The antibody covered a patch of thioredoxin where loops meet helices, a surface that sets a tryptophan and prolines among acidic and basic side chains. All structures and binding changes described here were computational predictions rather than experimental observations.

Target sequence: MEQIKELTDEKLANITQNGRVVVEFSADWCPDCRFLEPFMPAIEQDFADAKFYNVDRDESIDIAKKLNIMGIPSFVVYQDGQEIGRLVNKDRKTKKEVEDFLRSLD

Starting antibody Fv: VH: QVQLPESGPRLVKPSETLSLTCSVSGESITSGIKLWTWIRQHPGKGLEWIGNIDKYGDTKYSPSLKTRLTISIDTSKNQFYLRLNSATAADTAVYYCARIQAIKIRGRKSLLGMDVWGQGTTVTVSS VL: DIVMTQSPLSLPVTPGEPASISCRSSQSLLSLKGVNMLDWYLQKPGQSPQLLIYLASRRFSGVPDRFSGSGSGTYFTLKISRVEAEDVGVYYCMQSVEYPFTFGQGTKVEIK

Predicted starting complex, target first:
Amino acid sequence: MEQIKELTDEKLANITQNGRVVVEFSADWCPDCRFLEPFMPAIEQDFADAKFYNVDRDESIDIAKKLNIMGIPSFVVYQDGQEIGRLVNKDRKTKKEVEDFLRSLD
Amino acid sequence: QVQLPESGPRLVKPSETLSLTCSVSGESITSGIKLWTWIRQHPGKGLEWIGNIDKYGDTKYSPSLKTRLTISIDTSKNQFYLRLNSATAADTAVYYCARIQAIKIRGRKSLLGMDVWGQGTTVTVSS
Amino acid sequence: DIVMTQSPLSLPVTPGEPASISCRSSQSLLSLKGVNMLDWYLQKPGQSPQLLIYLASRRFSGVPDRFSGSGSGTYFTLKISRVEAEDVGVYYCMQSVEYPFTFGQGTKVEIK
Repeated sequence: MEQIKELTDEKLANITQNGRVVVEFSADWCPDCRFLEPFMPAIEQDFADAKFYNVDRDESIDIAKKLNIMGIPSFVVYQDGQEIGRLVNKDRKTKKEVEDFLRSLD
Repeated sequence: QVQLPESGPRLVKPSETLSLTCSVSGESITSGIKLWTWIRQHPGKGLEWIGNIDKYGDTKYSPSLKTRLTISIDTSKNQFYLRLNSATAADTAVYYCARIQAIKIRGRKSLLGMDVWGQGTTVTVSS
Repeated sequence: DIVMTQSPLSLPVTPGEPASISCRSSQSLLSLKGVNMLDWYLQKPGQSPQLLIYLASRRFSGVPDRFSGSGSGTYFTLKISRVEAEDVGVYYCMQSVEYPFTFGQGTKVEIK
């Protein structure tokens, strides 16, 4: 998964403009993000038709606020530049919950 | 010097709401990356984590209290708050606020621990 | 929830002698980056808790070097190389690897 430290409006548009793109917002200190981290490689493999990006929420706070990212880890999914779904909340997320969310967008 | 005085009613009647305030002095509540934390200690027992809130308003709650618990923050007053609805005698405890900081270690942020504590306030839930 | 179990629960000590407290977790506290998310706190009589050790082995600022932490995974130790009278109180370990954060039951250290 490609890591993005400082996400801007311009960069977001560039990385999401074509195909399916999954953007994960997280922070290294976050226990719920650490819980999910070991499962992300398998999720990426199971959804290999999408590009996955990880954004540090604390280094990208302006864009996270614009997107109303309330809680981490959170996911926003784009198709050809348009948001098609999100899993944004304060709860811990399991591998199954993330996979079920991603499948629901088909 | 950062200080975290707790304040609020010391006596709460059963079924009423336990409400406490933590006033942050010596720094801005929005400075850096911090978890503003509530801890309690029942008489003769150990420490129990209640929950925390960050400067973005993101909360984490103890599962045992989650249905009755609200933690909130007012950055303009430099304060964060605890509300525990439907109080019972089992909620009688000393309540502490505490600060957790995230620090950078080898290019990644990790939680340091509760490095500042309030003095604690005793809340009794009784008729 | 991760259960934290301390031993012993009561530790009478003689000043000048070493003391050791153990903490065992029901799950590993080791993160993927090799960092153990384990703190040690001291609550002196009539006082708020204070941080002694974070990340299993790092001494917090102002904590005397007679305090040391060690261990990894599920088993951790706090050692006091030469106990002083001011070291009396209840010692707690706490994990912050996952929510809810959980404490051990406490170890009461007192002068015998």

Residues were numbered sequentially along each chain, not by an antibody convention. Each trial began from the parent sequence, meaning the best design up to that point.

Trial 1 introduced heavy-chain Tyr56→Phe and light-chain Glu98→Gln; relative to the parent sequence, predicted binding stayed about the same. Without its hydroxyl, the ring lost a hydrogen bond to target Asp58 but still rested against Arg57 and Ile61. Neutral glutamine gave up the salt bridge to target Arg92. Neither polar contact appeared essential, and the parent sequence was retained.

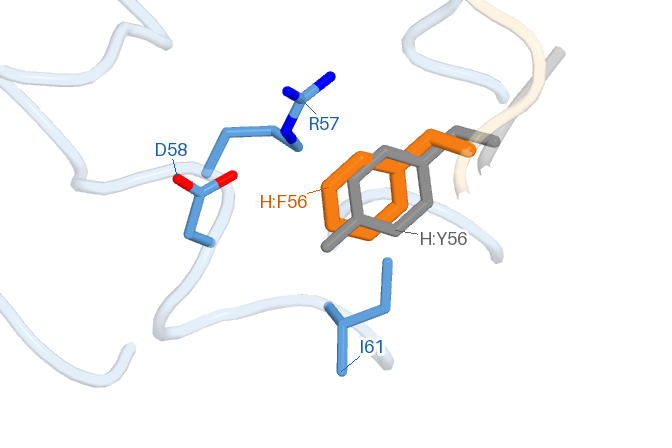
Heavy-chain Tyr56→Phe, with the old side chain in gray, the new one in orange, and target Arg57, Asp58 and Ile61 in blue. Throughout, dashed lines are the polar contacts of just the one model drawn; the text counts only contacts that most of the models share.

Trial 2 combined heavy-chain Tyr56→Leu and Asp58→Asn with light-chain Tyr99→Phe, and this variant was predicted to bind worse. Leucine and phenylalanine preserved their predecessors' packing. Asparagine hydrogen-bonded to the backbone of target Met70 and Gly71, but the salt bridge to target Arg57 was gone. That lost charge pair may have contributed to the decline, and the set was dropped.

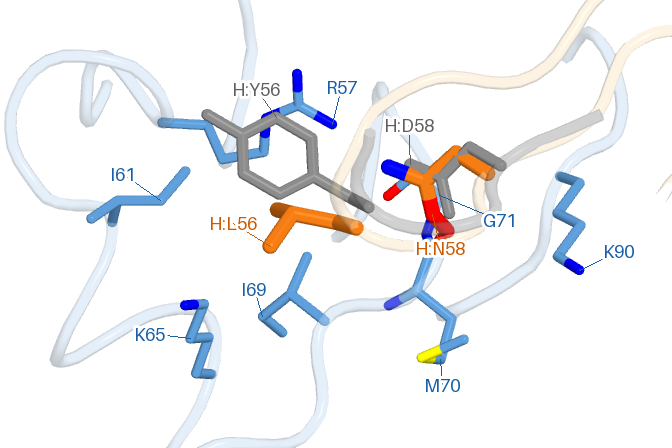
Heavy-chain Asp58→Asn and Tyr56→Leu beside target Arg57, Ile61, Met70 and Gly71.

In trial 3, heavy-chain Leu35→Phe and Leu111→Phe with light-chain Tyr99→Trp greatly reduced predicted affinity. The original residues had fitted around target Trp29 and Pro31. Three larger side chains might have crowded that area, but the rejected variant could not be placed reliably on the target, so the cause remained uncertain.

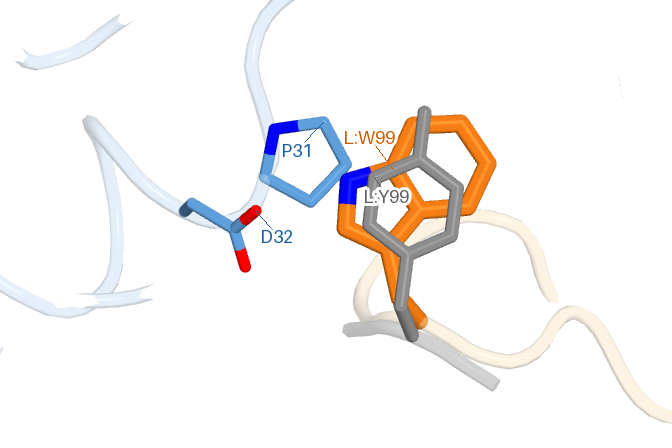
Light-chain Tyr99→Trp with target Pro31 and Asp32.

Trial 4 made heavy-chain Leu35→Val and Gly57→Asn plus light-chain Ser96→Phe, leaving the modelled antibody about as sticky as before. The smaller valine still reached target Trp29, and asparagine maintained the backbone hydrogen bond to target Lys90. The phenylalanine's backbone gained a bond to target Arg34, while heavy-chain Asp58 lost one to target Gly71. Gains and losses may have balanced, and the parent sequence stood.

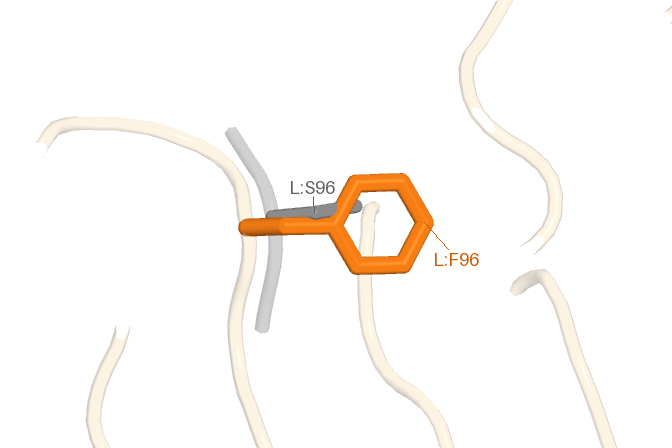
Light-chain Ser96→Phe, with no target residue near enough to be drawn.

When light-chain Ser96→Thr and Val97→Phe were modelled in trial 5, the complex was stabilized. Both CDR-L3 positions had only grazed target Pro31. Now both made backbone hydrogen bonds to target Arg34, and the phenylalanine also lay against that arginine, whose long side chain and flat tip suit an aromatic neighbor. These gains plausibly outweighed losses elsewhere, including a hydrogen bond to target Lys90. Both mutations entered the parent sequence.

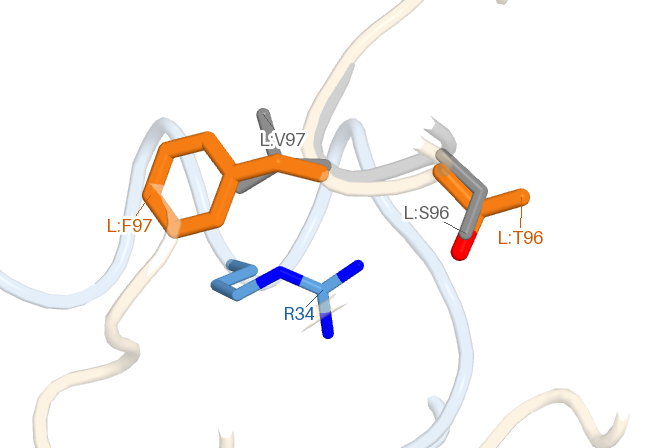
Light-chain Val97→Phe and Ser96→Thr beside target Arg34.

Trial 6 paired heavy-chain Tyr56→Arg with light-chain Tyr99→Asp; against the parent sequence, predicted binding deteriorated sharply. Each tyrosine had supplied packing, whereas the arginine now sat near target Arg57 and the aspartate near target Asp32. Repulsion between like charges was a likely explanation, and neither mutation was kept.

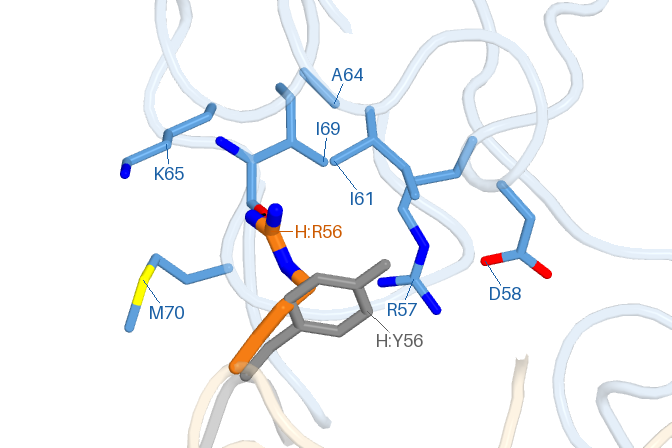
Heavy-chain Tyr56→Arg near target Arg57, Ile61 and Ile69.

The trial 7 variant, carrying heavy-chain Ile33→Leu and Ala102→Leu with light-chain Leu32→Val, was expected to bind less well. Both new leucines touched target Trp29, but position 33 no longer reached target Asp58, and the light-chain contact shifted from target Pro38 to Glu37. All three residues stayed nonpolar, which suggested a problem of shape. The variant was set aside.

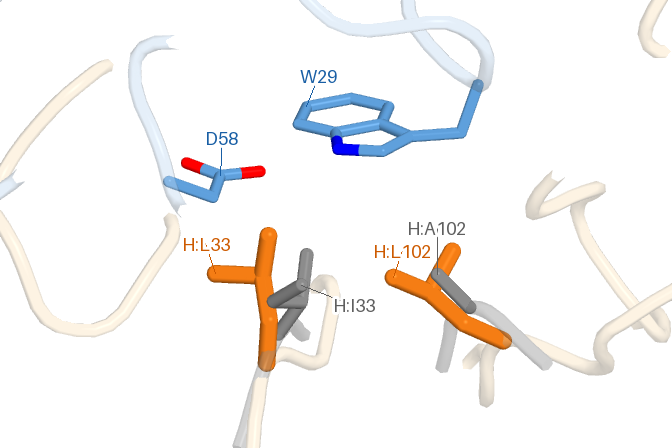
Heavy-chain Ile33→Leu and Ala102→Leu with target Trp29 and Asp58.

In trial 8, heavy-chain Tyr56→His with light-chain Ser31→Thr and Lys33→Arg enhanced predicted affinity. Histidine retained contact with target Ile61 but left Arg57, which gained a salt bridge to heavy-chain Asp54. The light-chain replacements preserved packing against target Arg34 and the salt bridge to Glu37. The added charge pair may have helped, although other packing on Arg34 disappeared, so the contacts explained the gain only partly. All three mutations were carried forward.

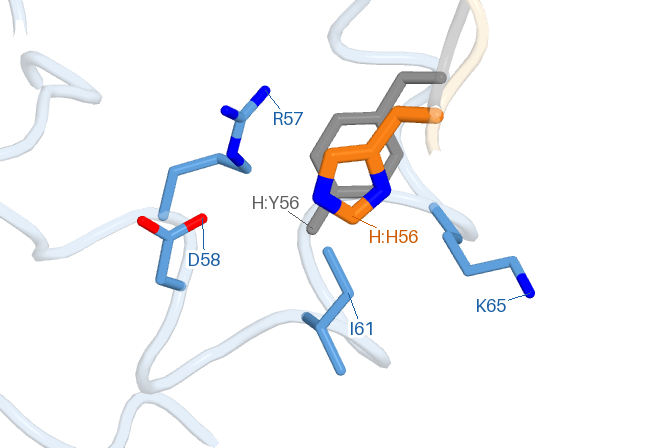
Heavy-chain Tyr56→His beside target Arg57, Asp58 and Ile61.

Trial 9 applied heavy-chain Asp54→Tyr, His56→Tyr and Ser110→Val, rendering the modelled antibody stickier toward thioredoxin. Tyr54 traded the salt bridge with target Arg57 for packing against Trp29 and Asp58, plus a hydrogen bond to the latter. The restored Tyr56 spanned target Arg57, Asp58 and Ile61, while Val110 made no lasting contact. Broader aromatic coverage probably helped, and all three joined the parent sequence.

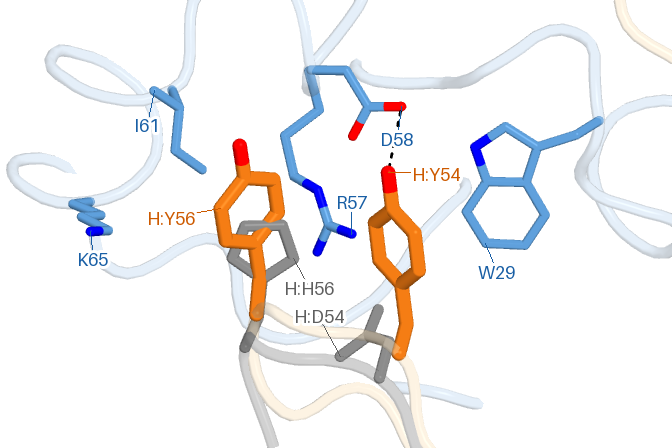
Heavy-chain His56→Tyr and Asp54→Tyr with target Trp29, Arg57, Asp58 and Ile61.

When heavy-chain Leu35→Glu and Tyr56→Phe were modelled with light-chain Phe97→Ile in trial 10, the complex was destabilized. Glutamate still touched target Trp29, but placed a charge where a nonpolar side chain had been. Isoleucine lost the backbone hydrogen bond to target Arg34. These costs apparently exceeded any benefit from the wider packing of heavy-chain Phe56, and the parent sequence was unchanged.

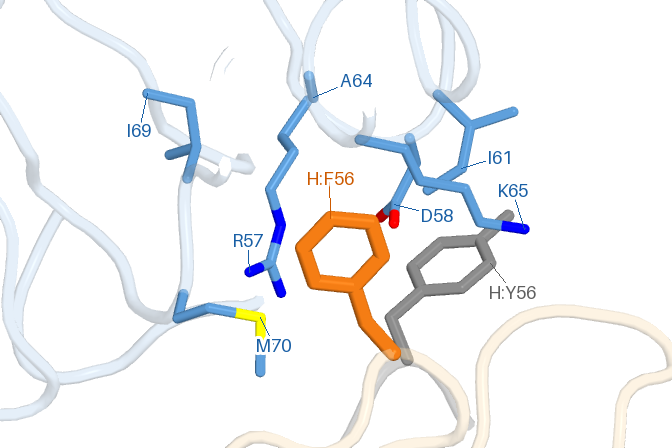
Heavy-chain Tyr56→Phe among target Arg57, Ile61, Ala64, Lys65, Ile69 and Met70.

In trial 11, heavy-chain Gln101→Ala and Lys109→Tyr with light-chain Met37→Ile raised computed affinity. Lysine had formed a salt bridge to target Glu59 and a backbone hydrogen bond to Trp29; tyrosine instead lay against Asp28 and Trp29. The other two positions had little or no target contact before or after. Elsewhere, heavy-chain Tyr54 gained a hydrogen bond to target Trp29, and light-chain Phe97 regained packing against target Arg34. A better aromatic fit was a reasonable explanation, and the set was adopted.

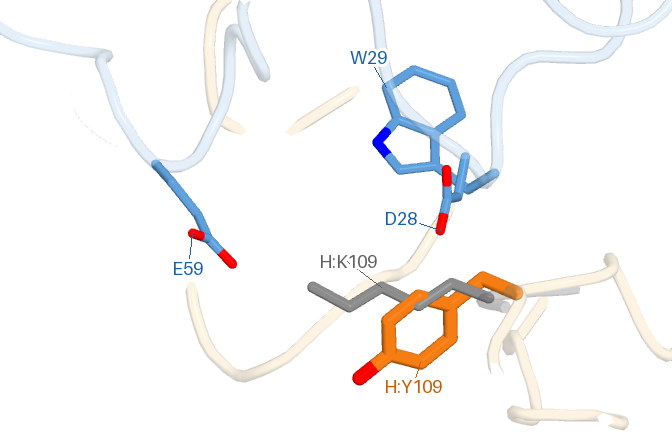
Heavy-chain Lys109→Tyr near target Asp28, Trp29 and Glu59.

Trial 12 introduced heavy-chain Tyr109→Phe with light-chain Leu32→Arg and Tyr99→Arg; relative to the parent sequence, predicted binding fell steeply. Phe109 and Arg32 kept their packing partners. Arg99 left target Pro31 for a salt bridge with Asp32, while light-chain Arg33 lost its bridge to target Glu37. The new charge pair seemingly could not repay the disruption, and the variant was discarded.

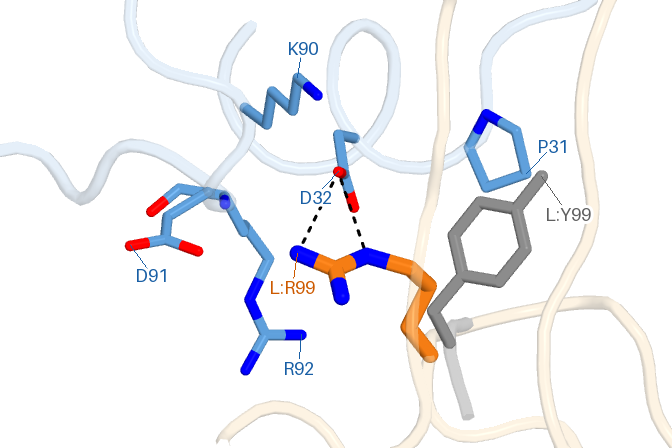
Light-chain Tyr99→Arg with target Pro31, Asp32 and Arg92.

The trial 13 variant, with heavy-chain Asp58→Gly, Lys60→Arg and Tyr109→Thr, was predicted to bind far worse. Glycine removed the salt bridge to target Arg57. Arginine still paired with target Asp32 but lost the hydrogen bond to the Lys90 backbone, and threonine touched target Trp29 without reaching Asp28. The losses probably accumulated, and none of these mutations was retained.

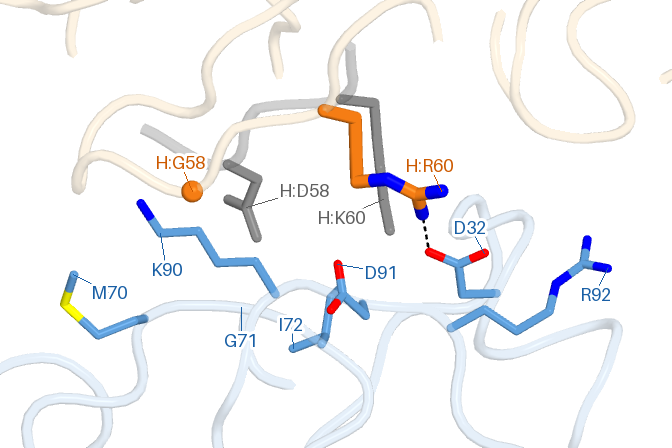
Heavy-chain Lys60→Arg and Asp58→Gly near target Asp32, Met70 and Lys90.

In trial 14, heavy-chain Leu35→Ile and Tyr54→Arg with light-chain Ile37→Leu strongly reduced expected affinity. The two nonpolar swaps left their own contacts unchanged. Arginine formed a salt bridge to target Asp58, but lost the hydrogen bond to Trp29 and approached the positive Arg57. With opposite charges adjacent on the target, attraction to one may have brought repulsion from the other. The parent sequence stayed in place.

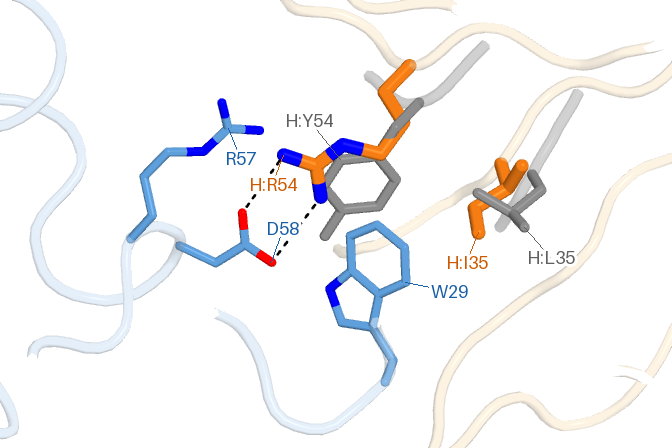
Heavy-chain Tyr54→Arg and Leu35→Ile beside target Trp29, Arg57 and Asp58.

Trial 15 combined heavy-chain Tyr54→Asp with light-chain Arg33→Leu and Phe97→Leu, making the modelled antibody much less sticky. Aspartate recovered the salt bridge to target Arg57 at the expense of the tyrosine's contacts with Trp29 and Asp58. The leucines surrendered the bridge to target Glu37 and the hold on Arg34. Both chains thus appeared to lose grip, and the set was rejected.

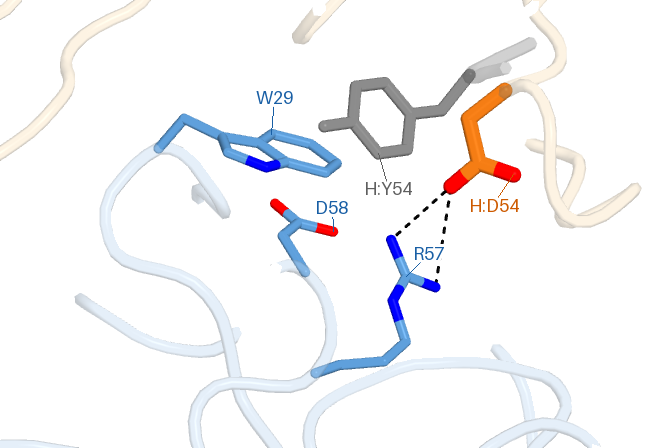
Heavy-chain Tyr54→Asp with target Trp29, Arg57 and Asp58.

When heavy-chain Ile33→Pro and light-chain Phe97→Met and Phe101→Tyr were modelled in trial 16, the complex was greatly destabilized. Methionine kept the backbone bond to target Arg34 without the packing, and tyrosine only brushed target Pro31. Proline still met target Trp29, though it may have strained its loop. Thinner packing was a plausible cause, and the mutations were not kept.

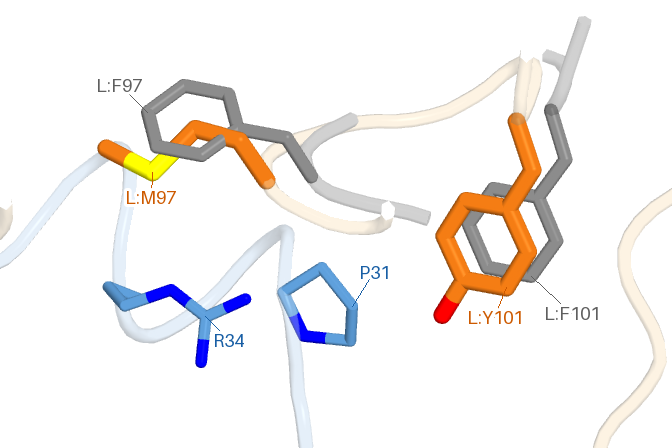
Light-chain Phe97→Met and Phe101→Tyr near target Pro31 and Arg34.

The best design came from trial 11 and was predicted to bind far better than the start. It carried heavy-chain Asp54→Tyr, Gln101→Ala, Lys109→Tyr and Ser110→Val, with light-chain Ser31→Thr, Lys33→Arg, Met37→Ile, Ser96→Thr and Val97→Phe. Heavy-chain position 56 had returned to tyrosine.

Final antibody Fv: VH: QVQLPESGPRLVKPSETLSLTCSVSGESITSGIKLWTWIRQHPGKGLEWIGNIYKYGDTKYSPSLKTRLTISIDTSKNQFYLRLNSATAADTAVYYCARIAAIKIRGRYVLLGMDVWGQGTTVTVSS VL: DIVMTQSPLSLPVTPGEPASISCRSSQSLLTLRGVNILDWYLQKPGQSPQLLIYLASRRFSGVPDRFSGSGSGTYFTLKISRVEAEDVGVYYCMQTFEYPFTFGQGTKVEIK

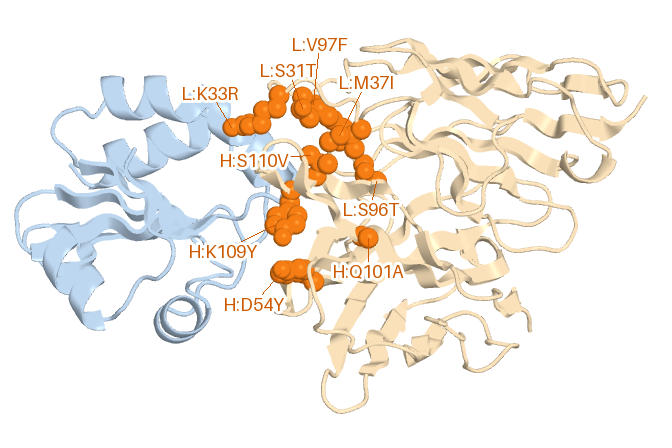
The final complex, with thioredoxin in pale blue, the antibody in pale orange, and side chains that differ from the start as orange spheres.

Because the mutations came in groups, preferences at single positions remained inferences. The predictions favored nonpolar and aromatic cover for target Trp29, from heavy-chain Ile33, Leu35, Tyr54 and Tyr109, and for target Pro31, from heavy-chain Leu111 and light-chain Tyr99 and Phe101. They also favored light-chain Phe97 against target Arg34 and a ring at heavy-chain position 56 against target Ile61. Matched charges surrounded this core: heavy-chain Asp58 with target Arg57, heavy-chain Lys60 with target Asp32, and light-chain Arg33 with target Glu37. The predictions argued against removing those pairs, enlarging several core residues at once, or replacing packing residues with charged ones, even when a new salt bridge formed.